Target, RimJ/RimL family protein N-acetyltransferase from Parvibacter caecicola: MSSVDERAVALVPCTAEDFEAYYAIRCGKPDIYWMGYTSAPDKDAIRGIFMERLGTVDLAQEGSRKIYMLKAGESTAGWLMLSNLSDGVEVGISLAEDWLGRGLGTEAIRLIKPHAVELGKVVYAQIRDDNVASQRIFLKNGFERTDSYVVKDYPVAGEVKFRRYEYR

Starting nanobody, numbered sequentially along the chain: EVQLVESGGGLVQPGGSLRLSCAASGFTFNEYAMSWVRQAPGKGLEWVSYILNRIGFTNYADSVKGRFTISRDNSKNTLYLQMNSLRAEDTASYYCARLDNFPFQFDVWGQGTLVTVSS

Co-folded model of the target and the binder:
Amino acid sequence: MSSVDERAVALVPCTAEDFEAYYAIRCGKPDIYWMGYTSAPDKDAIRGIFMERLGTVDLAQEGSRKIYMLKAGESTAGWLMLSNLSDGVEVGISLAEDWLGRGLGTEAIRLIKPHAVELGKVVYAQIRDDNVASQRIFLKNGFERTDSYVVKDYPVAGEVKFRRYEYR
Amino acid sequence: EVQLVESGGGLVQPGGSLRLSCAASGFTFNEYAMSWVRQAPGKGLEWVSYILNRIGFTNYADSVKGRFTISRDNSKNTLYLQMNSLRAEDTASYYCARLDNFPFQFDVWGQGTLVTVSS
Repeated sequence: MSSVDERAVALVPCTAEDFEAYYAIRCGKPDIYWMGYTSAPDKDAIRGIFMERLGTVDLAQEGSRKIYMLKAGESTAGWLMLSNLSDGVEVGISLAEDWLGRGLGTEAIRLIKPHAVELGKVVYAQIRDDNVASQRIFLKNGFERTDSYVVKDYPVAGEVKFRRYEYR
Repeated sequence: EVQLVESGGGLVQPGGSLRLSCAASGFTFNEYAMSWVRQAPGKGLEWVSYILNRIGFTNYADSVKGRFTISRDNSKNTLYLQMNSLRAEDTASYYCARLDNFPFQFDVWGQGTLVTVSS
């Protein structure tokens, strides 16, 4: 039975019990680097945000957000988020460091895409120009690079350019 | 263009009060959580408070709980910070900041407003 768990990857709307696993990923080097921190984020601040975005959220309302956990058997391999905004549905993904480089990102985006598409808006991601791995994950899932970008001004990293990728 | 413009800073005596405002433009304000962050002279950034966009849930750093109140008026695209019982250690530049949806991070900043608590 263990071999089935090793091949099974599931996308599960989060519950309050997922917070510690979620926060552990937020403290990992990939999250800290790509999110523009230099150290682990404040746990109590992150808890408040996480608790607003549980799997019970009605994502059909504009301005709402929902976190999904990516499960590989008993392990938490990552988390994803959908944000229902006036300009579309934004998709984000973060994998735990130990789960990088195994094709799970591509599969995770494949799994969440129907949930995003059913909201009836353009689906998009904003990806740093230097995050080639993330770009590949979205391109493999049929997202297309656009000419649009935003510049975000992170506290330590400074100005960081994010390219918009869209799914038709 | 996305902009945040703070106002309301100034010189105040210990025990006094100030109300900060932050005018937002260029984005759909009610879709974003908003925050106040401060920087004392010669120190790093310190998160002060945030307010979430849907139900107005608020959270505060321990250093300001019970003294500061964050609020927002989505019809006016404005964020507020009511600061009471001010102390010398509250002296800082106060920045209005937008919280990115993904990742959770401050991605748009105002230019700041200086609060000086001094007798």

All structures and outcomes here were computed by a prediction model, not measured, and real binding may differ.

## Variant 1: position 101

N101H was predicted to be neutral, so the starting design remained the reference. In CDR3, histidine kept asparagine's hydrogen bond to target Arg65 and reached target Leu85, but a backbone bond to target Arg53 disappeared. Gain and loss may have cancelled.

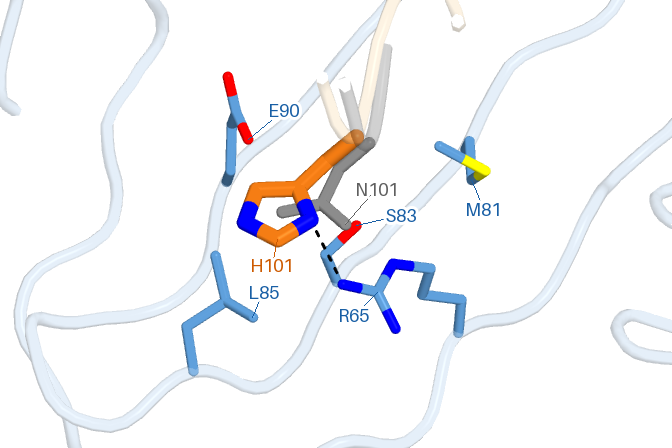
N101H near target Arg65 and Leu85, with the old side chain gray, the new one orange and target residues blue. Dashes in these pictures mark polar contacts in a single prediction; only those that persist from model to model count as bonds in the text.

## Variant 2: all three loops

E31Q+R54L+N101H+P103S increased predicted affinity and became the reference. In CDR1, Gln31 removed a negative charge beside target Glu62. In CDR2, Leu54 still lay against target Gly63 and Ser64 and added a backbone bond to Glu52. In CDR3, His101 reached target Leu85, while Ser103, which unlike proline has a backbone NH, made backbone bonds to target Arg26 and Tyr37. No single change could be credited.

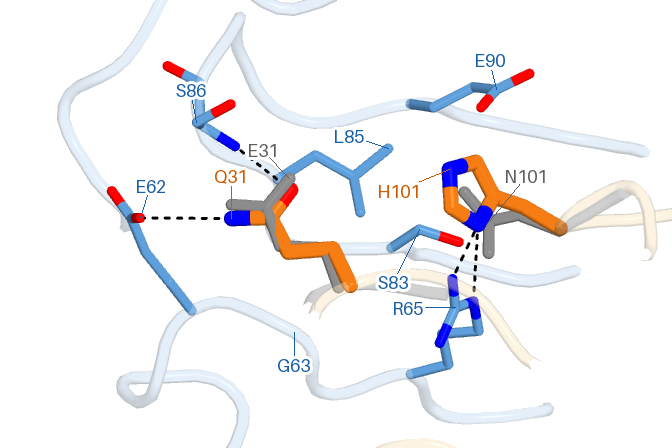
E31Q and N101H with target Glu62, Arg65 and Leu85.

## Variant 3: CDR2 and CDR3

N53R+L54V+Q105P+D107S was predicted to be strongly deleterious. The model could not place the binder reliably, so the new contacts were unknown. The replaced Asn53 had bonded to target Gly63 and Arg65, while Gln105 and Asp107 had bonded to the backbone of target Gly36 and Asp153, respectively.

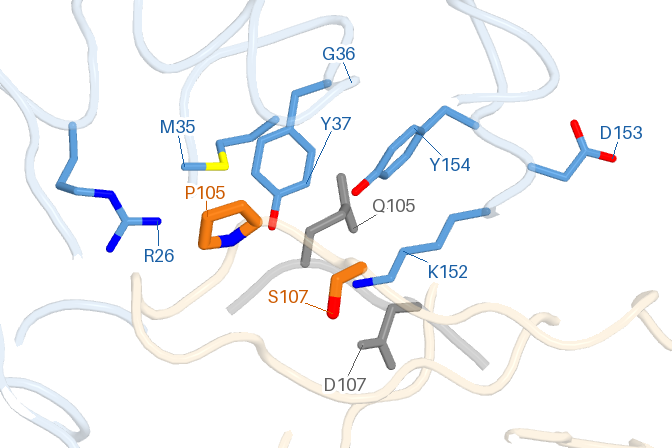
Q105P and D107S with target Gly36, Tyr37 and Asp153.

## Variant 4: size and charge

With L52W+N59D+F102I+D107R, predicted affinity fell sharply, and again no dependable binding mode emerged. Binder Phe102 had nestled among target Met35, Trp79, Met81, Gly92 and Ile93. Losing that ring, or putting the binder's new Arg107 near positively charged target Lys152, may have contributed.

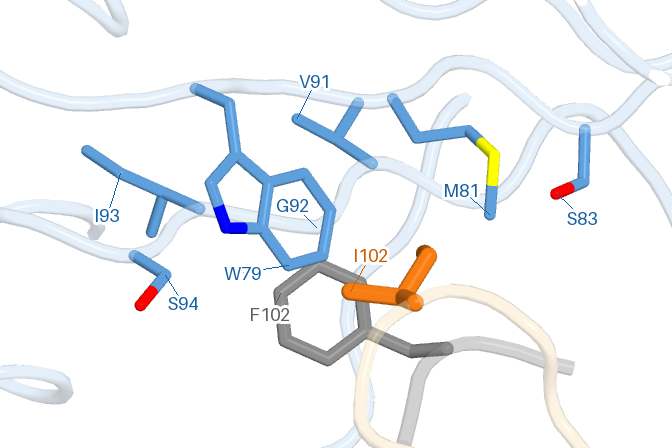
F102I with target Trp79, Met81 and Gly92.

## Variant 5: four side chains

Y50F+I55V+F102I+S103N was inferior by the score. Without a hydroxyl, binder Phe50 lost the bond to target Ala45's backbone. Ile102 no longer reached target Met35 or Ile93, and Asn103 kept the backbone bond to target Arg26 but not Tyr37. Any of these losses could have mattered.

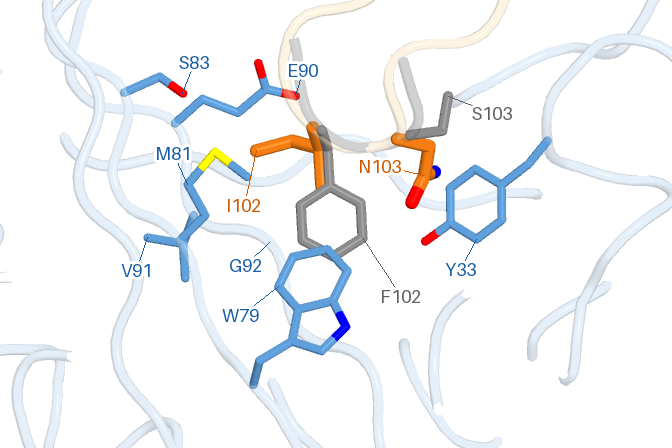
F102I and S103N with target Trp79, Met81 and Glu90.

## Variant 6: the CDR3 aromatics

N59K+F102Y+F104L+F106L decreased predicted affinity. Binder Tyr102 kept the ring's contacts and added hydrogen bonds, including to target Ile93 and Ser94. Leu104 traded a backbone bond to target Tyr37 for contact with Arg26 and Ile46, while Leu106 only grazed target Pro155. The contacts did not clearly explain the decrease.

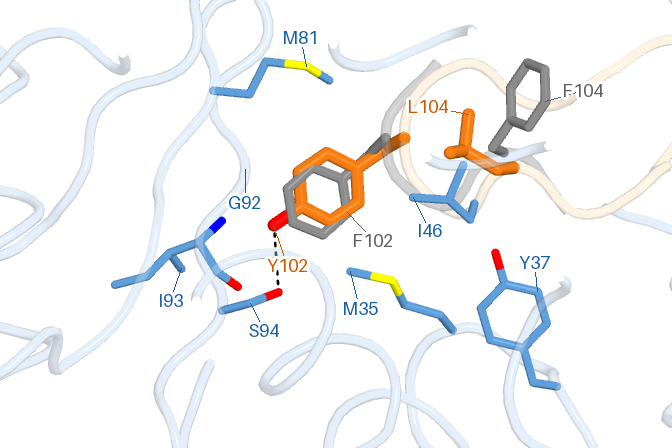
F102Y and F104L with target Ile46, Ile93 and Ser94.

## Variant 7: positions 31 and 104

Q31E+F104L left predicted affinity about the same and was not kept. Binder Leu104 again touched target Arg26, Ile46 and Ile49. Glu31 gained a hydrogen bond to target Ser86 but brought negative charge back beside Glu62, possibly offsetting a benefit elsewhere.

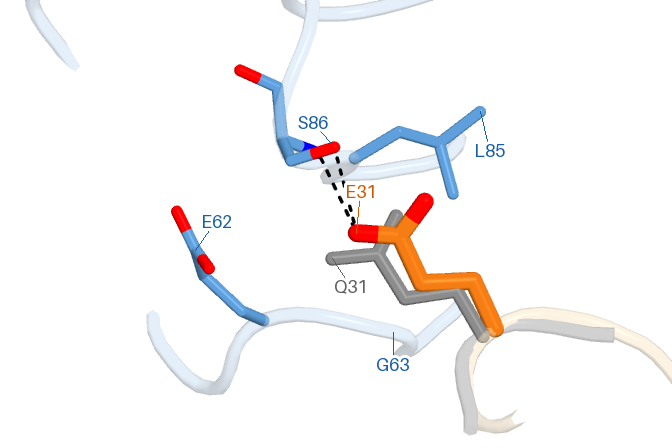
Q31E with target Glu62 and Ser86.

## Variant 8: CDR2 and position 105

A large drop in predicted affinity followed Y50R+L54Q+F57Q+Q105W. Binder Arg50 lost the bond to target Ala45, and Gln54 and Gln57 gave up close packing against target Gly63, Ser64 and Gly48. Trp105 reached target Pro41 but left Gly36, Tyr154 and Pro155, suggesting a poor fit in glutamine's place.

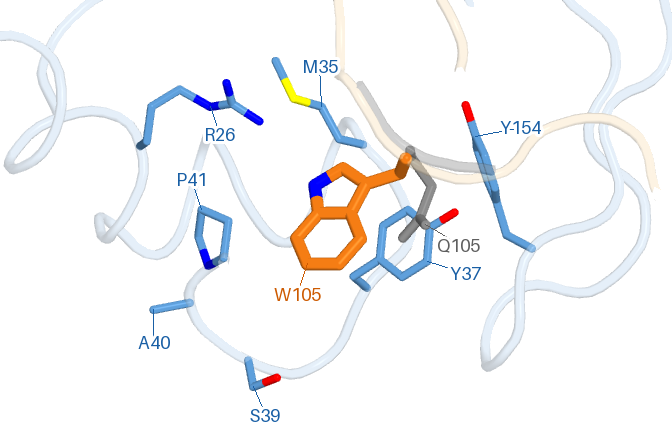
Q105W with target Tyr37, Pro41 and Tyr154.

## Variant 9: positions 50 and 104

Y50L+F104W was far inferior by the score. Binder Leu50 touched target Ile49 but could not supply tyrosine's bond to Ala45. Trp104 reached target Ile46 and Arg53 while losing the backbone bond to Tyr37. The missing hydroxyl or the added bulk may have been responsible.

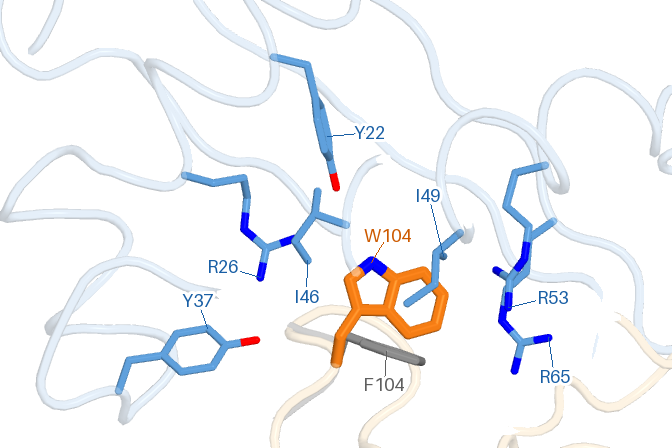
F104W with target Ile46, Ile49 and Arg53.

## Variant 10: positions 54 and 102

L54R+F102G was predicted to be highly deleterious. Binder Arg54 slipped away from target Gly63 and Ser64. Gly102, lacking a side chain, scarcely reached target Trp79 and Met81, probably leaving that hydrophobic pocket unfilled.

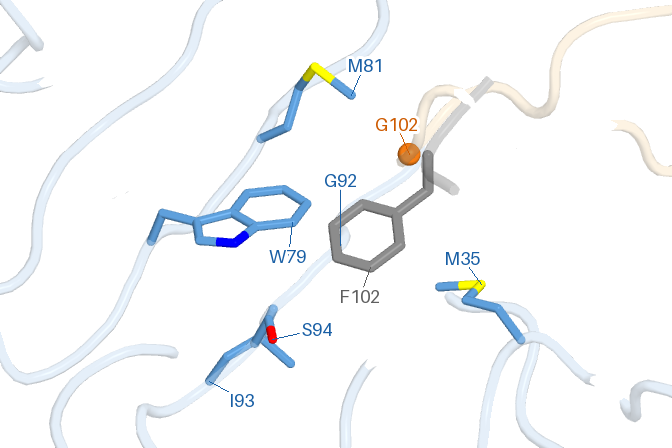
F102G with target Met35, Trp79 and Met81.

## Variant 11: position 105

Q105I lowered predicted affinity. Isoleucine kept glutamine's contacts with target Tyr37, Tyr154 and Pro155 but could not hydrogen-bond to the backbone of Gly36. Since this change stood alone, it suggested that the site preferred a polar group able to pair with the target's backbone.

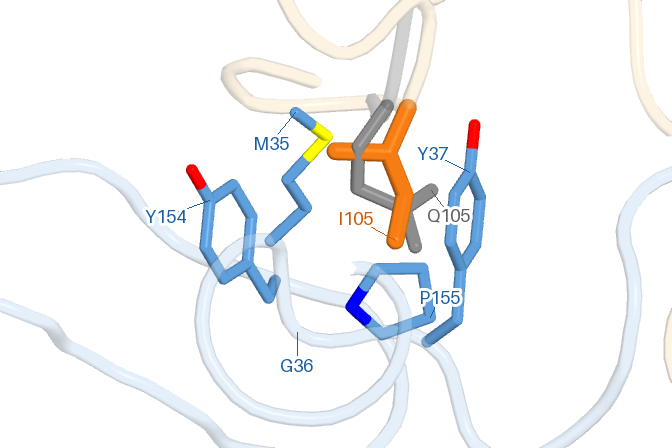
Q105I with target Gly36, Tyr37 and Tyr154.

## Variant 12: position 52 and CDR3

Predicted affinity decreased greatly with L52S+F102L+S103T+F106L. Binder Ser52 bonded to target Glu52 but left Ile49. Leu102 retained only target Gly92 from its pocket, Thr103 lost the bond to target Tyr37, and Leu106 loosened from target Pro155. One new polar bond apparently could not repay so much lost packing.

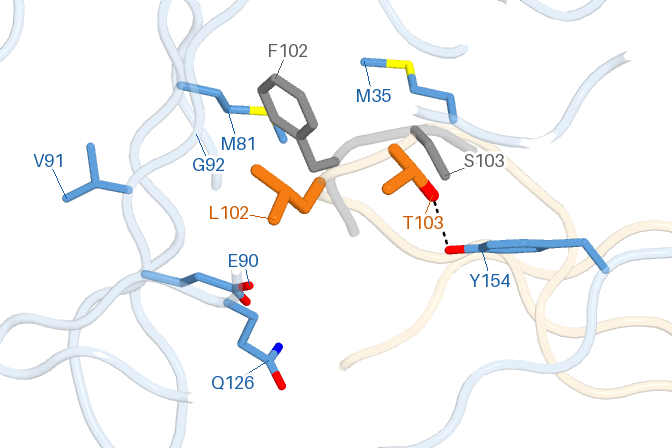
F102L and S103T with target Met35, Met81 and Gly92.

## Variant 13: position 104

F104L alone was predicted to be beneficial and became the reference. Phenylalanine had touched target Ile49 and made a backbone bond to Tyr37. Leucine gave up that bond but contacted target Arg26, Trp34, Ile46 and Ile49, so the smaller, flexible side chain may have settled better there. In hindsight, the accompanying changes probably masked this benefit in variants 6 and 7.

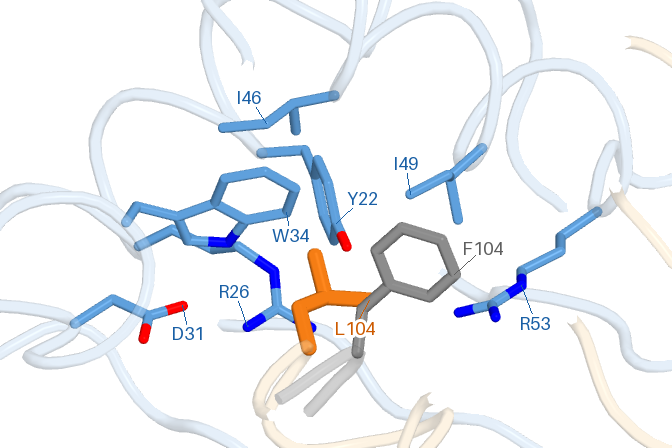
F104L with target Arg26, Trp34, Ile46 and Ile49.

## Variant 14: positions 31 and 54

By the score, Q31L+L54Y was much inferior. Binder Leu31 lost glutamine's hydrogen bonds to target Glu62 and Ser86. Tyr54 bonded to the backbone of target Glu62 but abandoned Glu52 and Ser64. This polar edge may have disfavored a hydrophobic residue at binder position 31, a large ring at 54, or both.

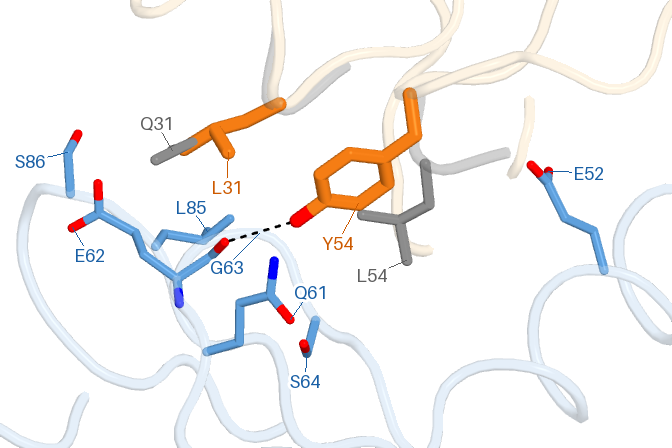
Q31L and L54Y with target Glu62, Ser64 and Ser86.

## Variant 15: another residue at 105

Q105N was predicted to be neutral, and the reference stayed. Glutamine had contacted only target Tyr154 in that model, whereas asparagine also bonded to target Met35, Gly36 and Tyr37. Binder framework contacts with target Tyr37 and Ser39 disappeared, however. Unlike isoleucine, the shorter amide seemed an adequate substitute.

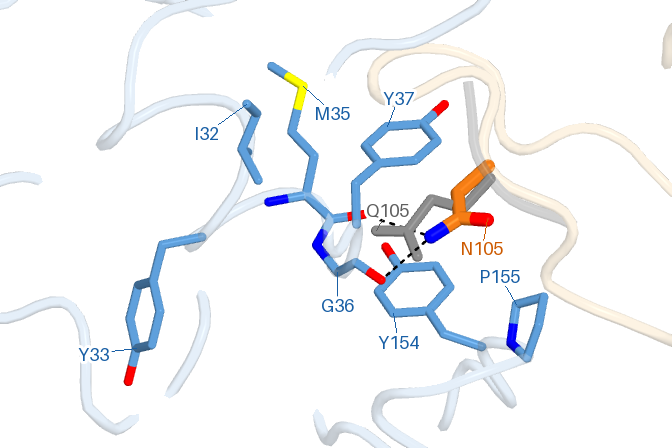
Q105N with target Met35, Gly36 and Tyr37.

## Variant 16: two loops

L52N+L54Q+D100E+L104W sharply reduced predicted affinity. Binder Glu100 preserved the salt bridge to target Lys152, but Asn52 left target Ile49 and Gln54 only brushed target Gly63 and Ser64. Trp104 touched more of the target, including Tyr22, Phe50 and Ile67, yet the whole binder shifted, perhaps to accommodate its bulk.

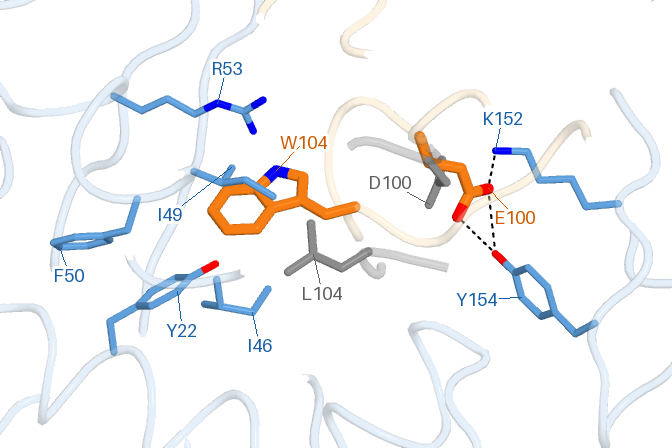
L104W and D100E with target Tyr22, Phe50 and Lys152.

## Variant 17: positions 33 and 55

A33Y+I55N was superior by the score and became the reference. In CDR1, Ala33 had made no lasting contact. Tyrosine lay against target Ile49, Arg53 and Arg65 and hydrogen-bonded to Arg53, as suits an aromatic ring with a polar tip. In CDR2, Asn55 replaced isoleucine's backbone bond to target Glu52 with a side-chain bond. Either change could have helped.

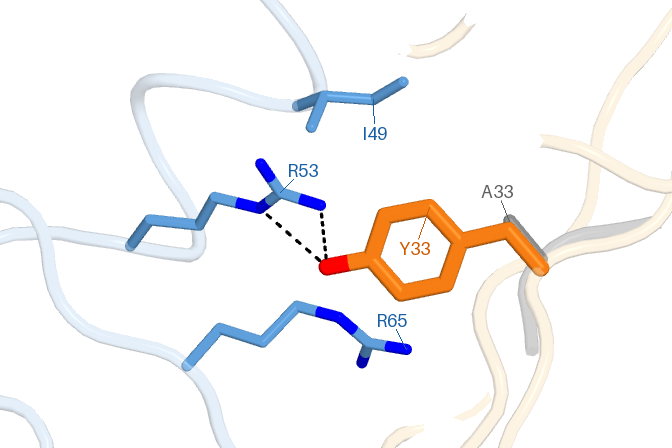
A33Y with target Ile49, Arg53 and Arg65.

## Variant 18: positions 33 and 54

Y33G+L54V was predicted to be deleterious. Binder Gly33 lost all of tyrosine's contacts, and the shorter Val54 touched target Glu52 and Ser64 but no longer Gln61 or Gly63. This was consistent with a useful ring at 33, although the changes were not separated.

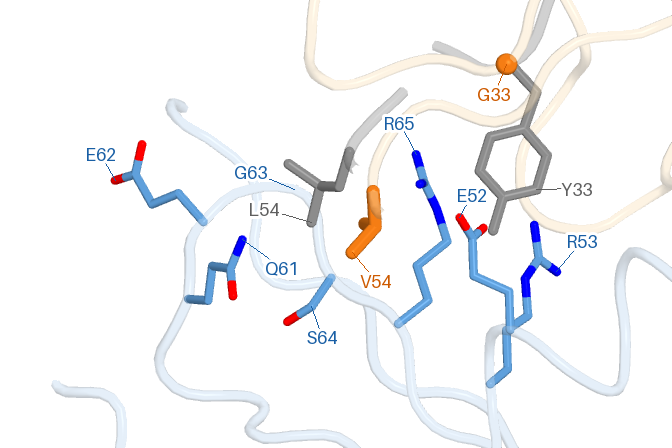
L54V and Y33G with target Arg53, Gly63 and Arg65.

## What the predictions favored

Variant 17 was the best overall, carrying E31Q+A33Y+R54L+I55N+N101H+P103S+F104L. It was far superior to the start by the score, and its interface was modelled with confidence.

Final sequence: EVQLVESGGGLVQPGGSLRLSCAASGFTFNQYYMSWVRQAPGKGLEWVSYILNLNGFTNYADSVKGRFTISRDNSKNTLYLQMNSLRAEDTASYYCARLDHFSLQFDVWGQGTLVTVSS

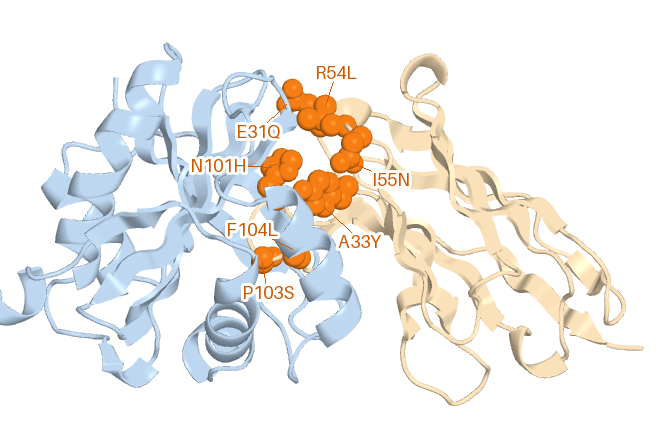
The final complex, with the target pale blue, the binder pale orange and side chains that differ from the start as orange spheres.

In CDR3, the predictions favored phenylalanine at 102 for the pocket around target Trp79 and Met81, leucine at 104 beside target Ile49, and an amide at 105 near target Gly36. Only the last two preferences were tested singly. The best design also used Ser103 for backbone bonds to target Arg26 and Tyr37, and kept Asp100 and Asp107 beside target Lys152.

In the other loops, the favored combination had a neutral, polar Gln31 near target Glu62, Tyr33 against target Arg53 and Arg65, and Tyr50 bonded to target Ala45's backbone. Leu54 covered target Gly63 and Ser64, while Asn55 bonded to target Glu52.

The predictions argued against isoleucine at binder position 105 and, from combined changes only, against small or aliphatic residues at 102, tryptophan at 104 and removing the hydroxyl at 50. Extra contacts alone did not guarantee higher predicted affinity.